# Mutating a nanobody against an ABM domain-containing protein

A glutamate set among hydrophobic side chains is the most distinctive residue at this site on the target, an ABM domain-containing protein from leotiomyceta. The binder is a nanobody, numbered sequentially rather than by an antibody scheme. All structures and changes in binding here are computed, not measured.

Target sequence: MASLHITWHFAPEHVPTFYEALRPLHEKLVQEKECLYFNVYDIMQQPGVVRLVEIWDCDMKWMAEVQSKKDYYAPFFEATKKISLQPQNIEFMKGVGEFRFMRL

Starting nanobody: DVQLVESGGGLVQAGGSLGLSCAASGTISKINLMGWYRQAPGKQREMVATSLFDGSISYADSAKGRFTISRDNAKNTVYLQMNSLKPEDTAVYYCNYLDLGNYYGPPDYWGQGTQVTVSS

Predicted starting complex, target first:
């Protein structure tokens, strides 16, 4: 499984603009069968800080060679770049499978 | 930006060996995918071997058992050792760098290519 966090820092008044840019991307990503989890979070104690969490049924090589190259990402990242207060932070994470659990 | 410099191509007899090298310079992320692709005349560019920052390696079926990819992270350099070369390995070999620190919509960087010619 490939797991990642992406964190952005926006002025709080720009968070709605981020959600408008995210909506078309979300529509594409939920159609990808490898996408197991996709969710976005406002950081309650840090207004304007937003975190995306993704879990994919694939390895990191496939993410790097196939998924990351999908052309529907570009409009989203161009829009977020325009309103970001600092560079986005991406963390690739290796799941510790012994502790993995999800209740639907 | 990232610049890629390939070396090691040339003419070799079938059954021979060549080593390719690709050095990356510029704004280099530690979180990257580097690899070798090739394009023969009249064919599409195809993956040969890739090395991911986490130590994962992948080979095309045509390269398995004959080619070995390795990397030196301190020098941001990737190597392809090609053994038991065949005439069908004749192609321009390209180094590829993908910056996974810009995961969504990252620019690919490509070298200018190095010719490998395998004569029978």
């Amino acid at each position: 499984m490939a797991s990642l966090h992406i964190t952005w820092h926006f002025a709080p008044e720009h968070v709605p603009t981020f959600y408008e840019a995210l909506r078309p991307l979300h529509e594409k990503l939920v159609q990808e069968k490898e996408c197991l989890y996709f969710n976005v979070y406002d950081i309650m104690q840090q207004p304007g800080v937003v975190r995306l969490v993704e879990i994919w049924d694939c390895d990191m090589k496939w993410m790097a060679e196939v998924q990351s190259k999908k052309d529907y990402y570009a409009p989203f990242f161009e829009a977020t770049k325009k309103i970001s207060l600092q560079p986005q932070n991406i963390e690739f994470m290796k799941g510790v499978g012994e502790f993995r659990f999800m209740r639907l | 930006d990232v610049q890629l410099v390939e070396s090691g191509g040339g003419l070799v007899q079938a059954g021979g060996s060549l080593g390719l090298s690709c050095a990356a310079s510029g704004t280099i992320s530690k979180i990257n995918l580097m690899g070798w692709y090739r394009q023969a005349p009249g064919k599409q560019r195809e993956m040969v071997a890739t090395s991911l920052f986490d130590g994962s390696i992948s080979y095309a079926d045509s390269a398995k058992g004959r080619f070995t990819i390795s990397r030196d992270n301190a020098k941001n350099t990737v190597y392809l050792q090609m053994n038991s070369l065949k005439p069908e390995d004749t192609a321009v070999y390209y180094c590829n760098y993908l910056d996974l620190g810009n995961y969504y919509g990252p620019p690919d960087y490509w070298g200018q290519g190095t010719q490998v010619t395998v004569s029978s």

That glutamate, the target's E54, initially hydrogen-bonds to binder Y104 in CDR3. Each trial mutates the best nanobody so far, the incumbent, and is compared with it.

## Trial 1: S58L/G101M

Is complex formation favoured or disfavoured by S58L/G101M?

Prediction: Disfavoured. In the incumbent, S58 in CDR2 rests against target K61, and G101 in CDR3 grazes target I90. Both gain greasy bulk, possibly too much, but the variant cannot be placed reliably enough to tell.

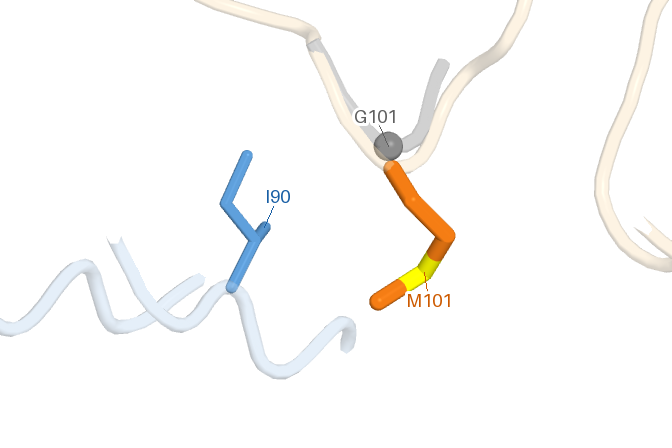
G101M beside target I90, with old side chains gray, new ones orange and target residues blue. Only one of the repeated predictions is pictured each time, with dashes for its possible hydrogen bonds; the text goes by what most predictions agree on, which may be fewer bonds.

## Trial 2: S58V/Y103I

Assess whether S58V/Y103I damages binding.

Prediction: It does; binding suffers. Valine removes the hydroxyl near target K61, and isoleucine replaces a CDR3 ring that only brushes target I90. The new pose is uncertain, and these modest contacts do not explain the loss.

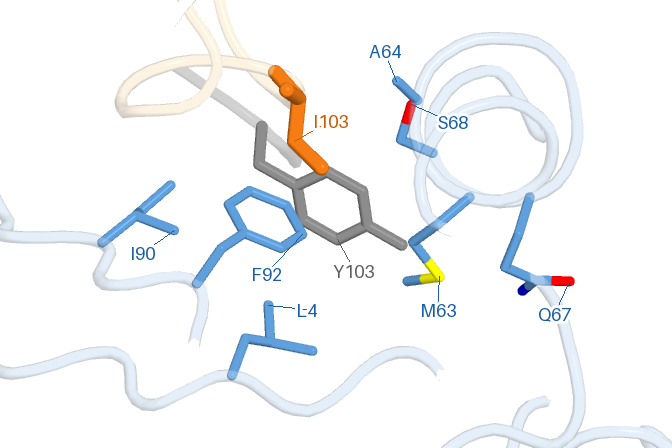
Y103I with target L4, M63, I90 and F92.

## Trial 3: T50Q/G105V

Does T50Q/G105V improve recognition of the target?

Prediction: No, recognition worsens. T50 in CDR2 hydrogen-bonds to target E65, while G105 in CDR3 skims target S68 and Y73. Glutamine may overreach that bond, or valine may restrict the loop; no dependable pose settles it.

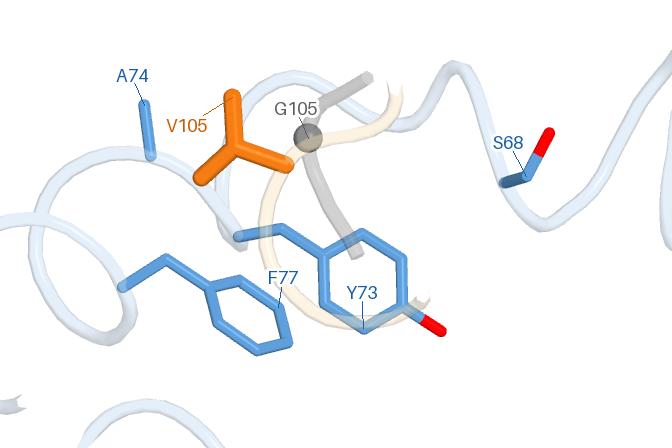
G105V, laid onto the earlier design's pose, with target S68, Y73, A74 and F77.

## Trial 4: Y104W/G105D

Does Y104W/G105D favour or disfavour the complex?

Prediction: It disfavours it. Besides bonding to E54, binder Y104 nestles among target L4, I6, Y73 and F77. Tryptophan is larger and lacks the hydroxyl, and aspartate brings charge near target Y73. Either could interfere, though the variant's placement is unresolved.

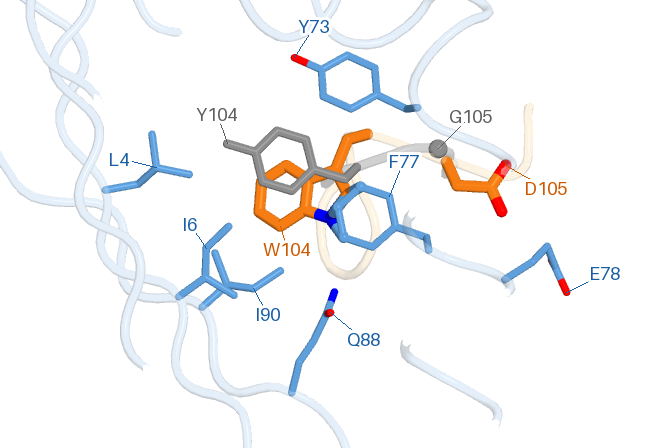
Y104W/G105D with target L4, I6, Y73 and F77.

## Trial 5: L52I/Y104L

Assess whether L52I/Y104L harms binding.

Prediction: It does; binding weakens. Isoleucine reshapes the CDR2 side chain lying against target M60, while leucine gives up both ring and hydroxyl at binder position 104. Losing the aromatic seems the greater disturbance, but no trustworthy pose confirms it.

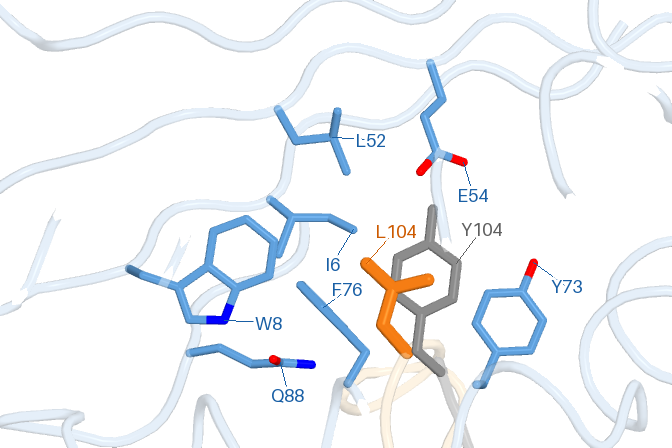
Y104L with target I6, W8, E54 and Y73.

## Trial 6: L98R/G105Y

Does L98R/G105Y confer improved recognition?

Prediction: Yes, recognition improves. In CDR3, L98 simply touches target A64, whereas R98 hydrogen-bonds to its backbone and to target S68, lying along target K69 despite their like charges. Y105 spreads over target K69, Y73, A74 and F77.

Binder Y104 trades target L4 for W8 and F76, and binder G101 gains a backbone bond with target I90, although binder L33 leaves target E65. The added bonds and burial plausibly both help. This pair becomes the incumbent.

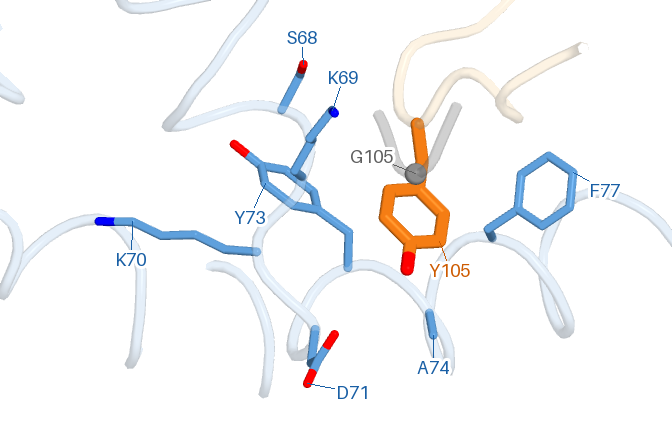
G105Y with target K69, Y73, A74 and F77.

## Trial 7: N102S/Y103S

Is complex formation favoured or disfavoured by N102S/Y103S?

Prediction: Strongly disfavoured. In the incumbent's CDR3, N102 lightly meets target Q88 and I90, and Y103 leans on target F77. Serines offer little surface to replace that aromatic contact, a possible cause, though the resulting pose is unreliable.

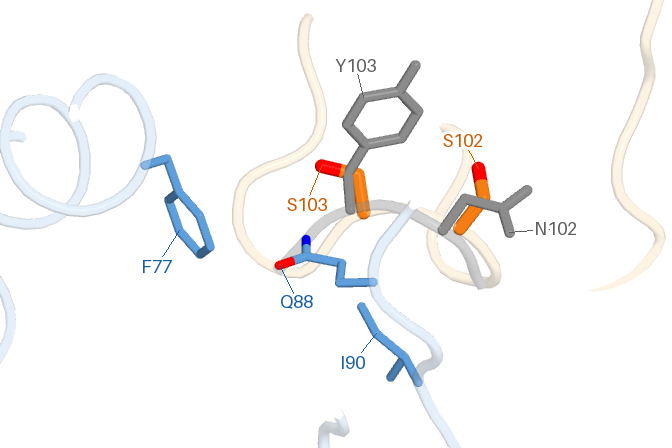
N102S/Y103S with target F77, Q88 and I90.

## Trial 8: S58K/Y104S

Assess whether S58K/Y104S impairs binding.

Prediction: It does, severely. Binder S58 now hydrogen-bonds to target K61, which lysine might repel. Binder Y104 fills a pocket lined by target I6, W8, L52, E54, Y73 and F76, which serine could hardly fill. Both are inferences, as the variant has no clear placement.

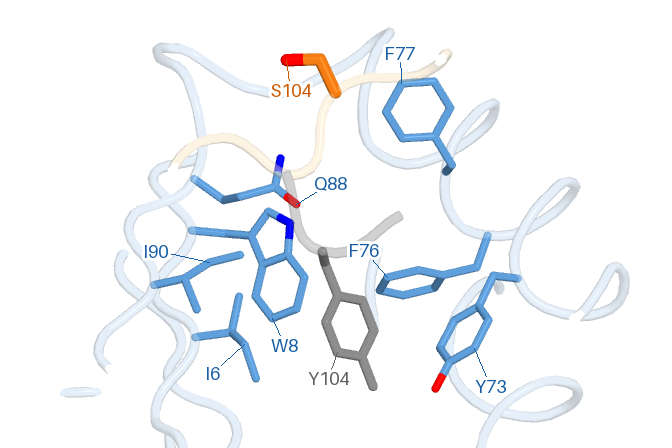
Y104S, laid onto the earlier design's pose, with target I6, W8, Y73 and F76.

## Trial 9: Y104F/Y105G

Does Y104F/Y105G improve recognition of the target?

Prediction: Yes, greatly. CDR3 rearranges: lacking the hydroxyl that bonds to target E54, F104 settles against target L4, M63, S68, Y73 and F92. Binder Y103 takes over the pocket at target I6 and W8, including the E54 bond, and binder N102 reaches target F77.

The restored G105 only skims the surface that Y105 covered, and binder G101 loses its bond to target I90. Seating both neighbouring rings apparently outweighs these losses, perhaps helped by glycine's flexibility. The new incumbent carries L98R/Y104F relative to the start.

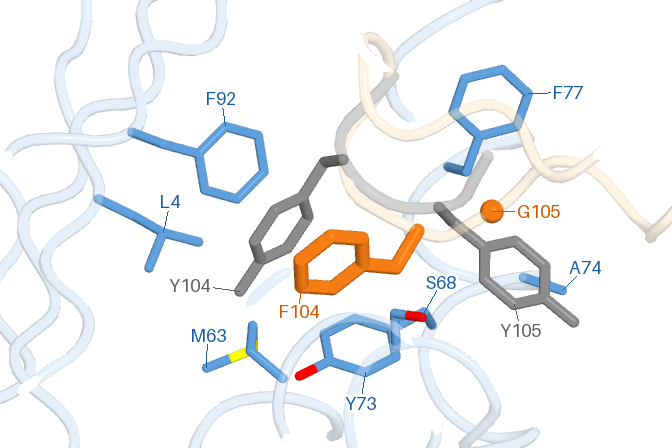
Y104F/Y105G with target L4, M63, S68, Y73 and F92.

## Trial 10: I31N/L100Q

Does I31N/L100Q favour or disfavour the complex?

Prediction: It heavily disfavours it. I31 in CDR1 and L100 in CDR3 both cover target F92, with L100 also touching target A64. Polar amides probably suit this greasy patch poorly, although their positions cannot be established.

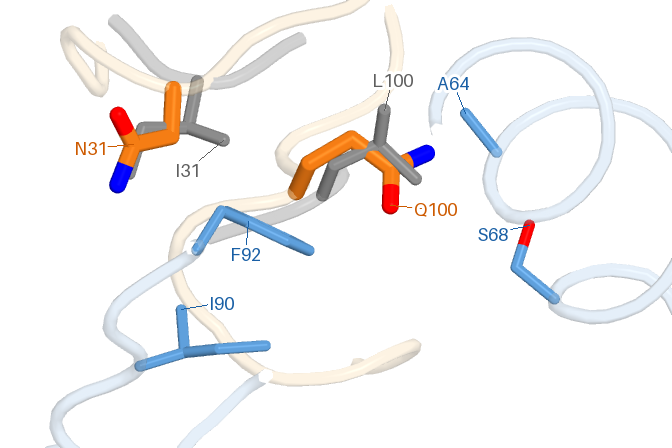
I31N/L100Q with target A64, I90 and F92.

## Trial 11: F104L/G105S

Assess whether F104L/G105S damages binding.

Prediction: It does; binding suffers badly. L104 abandons the phenylalanine's seat for target I6, F77 and I90. S105 hydrogen-bonds to the backbone of target S68 and meets Y73 and F77, yet binder F53 and L100 both lose target F92. Uncovering that ring may cost more than the new contacts repay.

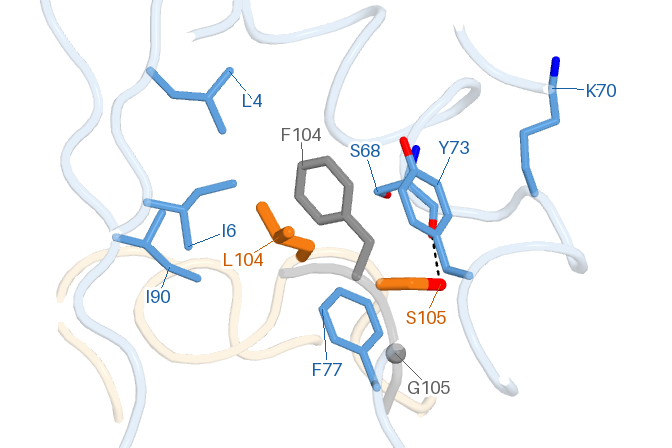
F104L/G105S with target I6, S68, Y73, F77 and I90.

## Trial 12: S58Y/R98W

Does S58Y/R98W confer improved recognition?

Prediction: No, recognition worsens sharply. Binder S58 and R98 hydrogen-bond to target K61 and S68, respectively. Bulky rings may be unable to reproduce these bonds along the helix, but the modelled arrangement is too uncertain to say.

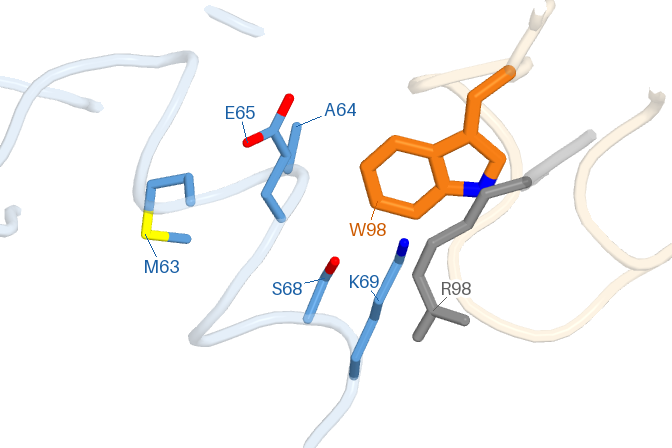
R98W with target A64, E65, S68 and K69.

## Trial 13: L33R/Y103Q

Is complex formation favoured or disfavoured by L33R/Y103Q?

Prediction: Strongly disfavoured. L33 in CDR1 touches target A64, while binder Y103 is enclosed by target I6, W8, L25, L52, Y73, F76 and I90 and bonds to E54. Glutamine can hydrogen-bond but lacks the ring's broad face. No reliable pose separates that change from the arginine's effect.

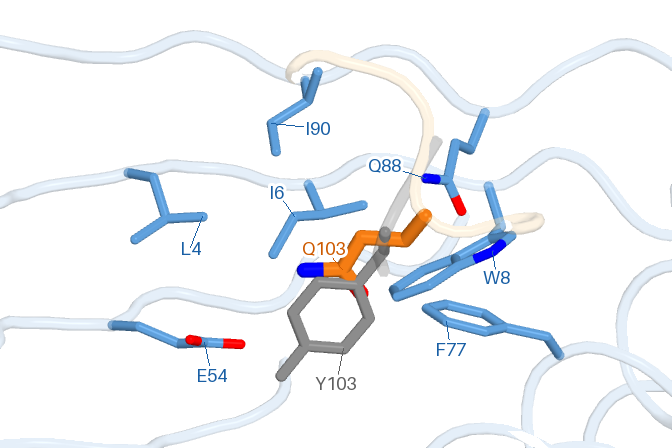
Y103Q with target I6, W8, E54 and I90.

## Trial 14: L100E/G101N

Assess whether L100E/G101N harms binding.

Prediction: It does, and by a wide margin. Glutamate puts charge where binder L100 meets target A64 and F92, and asparagine replaces a flexible glycine near target Q88 and I90. Burying charge would be costly, though the pose remains doubtful.

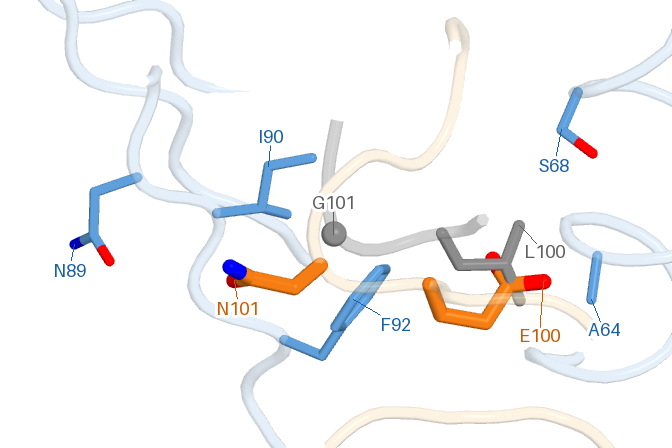
L100E/G101N with target A64, I90 and F92.

## Trial 15: L33R/L52I

Does L33R/L52I improve recognition of the target?

Prediction: No; recognition is about the same. R33 keeps the contact with target A64 and adds a salt bridge to target E65, but approaches the positive K69. I52 exchanges target M60 for K61, and binder L100 loses target F92. Gains and losses seem to cancel, so the incumbent stays. Tolerance of L33R here points toward Y103Q as the problem in trial 13.

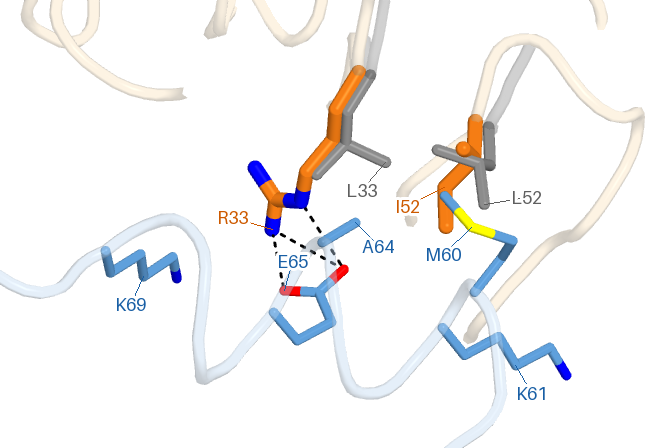
L33R/L52I with target M60, K61, A64, E65 and K69.

## Trial 16: R98H/L100V

Does R98H/L100V favour or disfavour the complex?

Prediction: It markedly disfavours it. H98 preserves arginine's contacts with target S68 and K69, and binder Y37 gains a hydrogen bond to that lysine. However, the shorter V100 holds target F92 without reaching A64, and binder F53 loses F92. Thinner hydrophobic coverage may explain the drop.

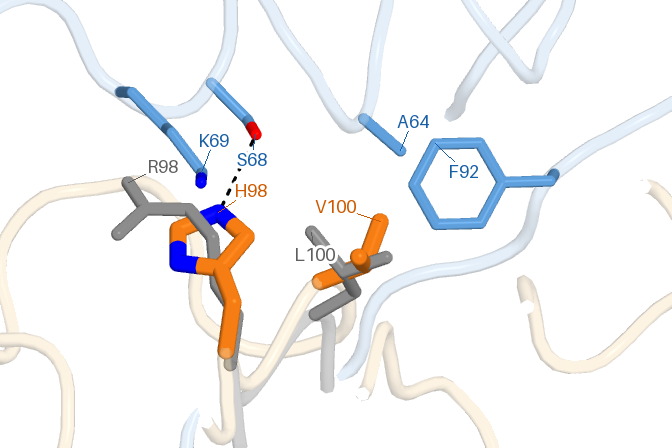
R98H/L100V with target A64, S68, K69 and F92.

## Trial 17: I31W/I57T

Assess whether I31W/I57T impairs binding.

Prediction: It doesn't; binding improves. Where I31 touches only target F92, W31 extends along target I90, E91 and F92 and hydrogen-bonds to the I90 backbone. In CDR2, I57 has no steady contact, whereas T57 bonds through its backbone to target K61.

Binder Y103 loses target I90 and binder F104 loses target L4, but the gains apparently prevail. Both mutations enter the incumbent, their separate contributions unknown.

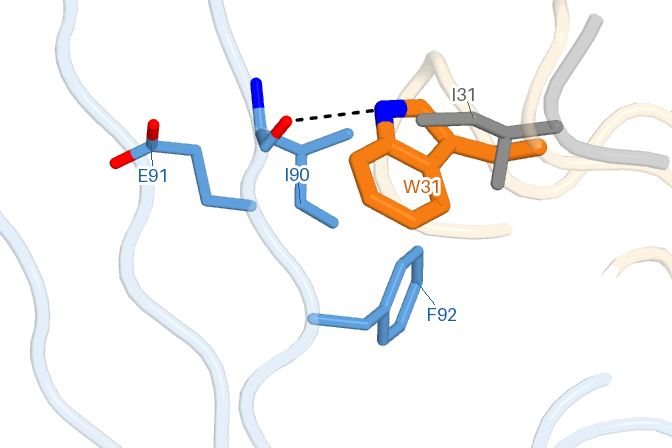
I31W with target I90, E91 and F92.

## Trial 18: R98D/Y103N

Does R98D/Y103N confer improved recognition?

Prediction: No, recognition worsens. D98 swaps arginine's bond to the target A64 backbone for a salt bridge with target K69. N103, however, leaves the pocket and E54, touching only target F77, while binder F104 shifts from target M63 toward F77 and I90. Better charge pairing probably cannot offset the lost ring.

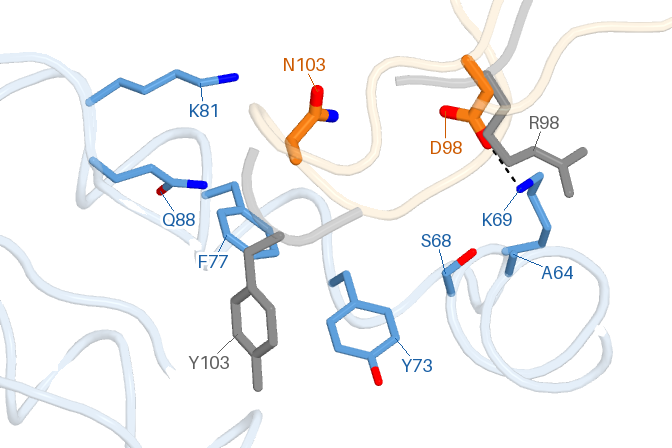
R98D/Y103N with target A64, K69, Y73 and F77.

## The overall best design

The incumbent from trial 17 carries I31W/I57T/L98R/Y104F. Its modelled interface is confident, and it is predicted to bind far better than the starting nanobody.

Final nanobody: DVQLVESGGGLVQAGGSLGLSCAASGTISKWNLMGWYRQAPGKQREMVATSLFDGSTSYADSAKGRFTISRDNAKNTVYLQMNSLKPEDTAVYYCNYRDLGNYFGPPDYWGQGTQVTVSS

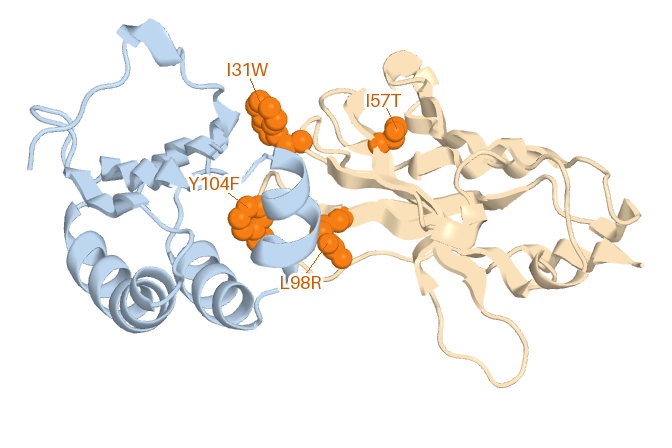
The whole final complex, with the target pale blue, the binder pale orange and side chains that differ from the start as orange spheres.

## What this target wants from a binder

Mutations come in pairs throughout, so single-position preferences are inferences. Chiefly, the predictions favour adjacent aromatics in CDR3. Tyrosine at binder position 103 fills the hydrophobic pocket around target I6, W8 and F76 while satisfying E54. Phenylalanine at 104 covers target M63, Y73 and F92, with glycine following it.

They also favour keeping target F92 covered by binder W31, F53 and L100. Along the target helix, they favour hydrogen bonds: binder R98 to the A64 backbone, T50 and S58 to E65, and the T57 backbone to K61.

The predictions discourage losing the ring at binder position 103 or 104, shortening L100 or making it polar, and enlarging S58 or G101. A new salt bridge does not bring a predicted gain in either variant that forms one, and both give up hydrophobic contact elsewhere.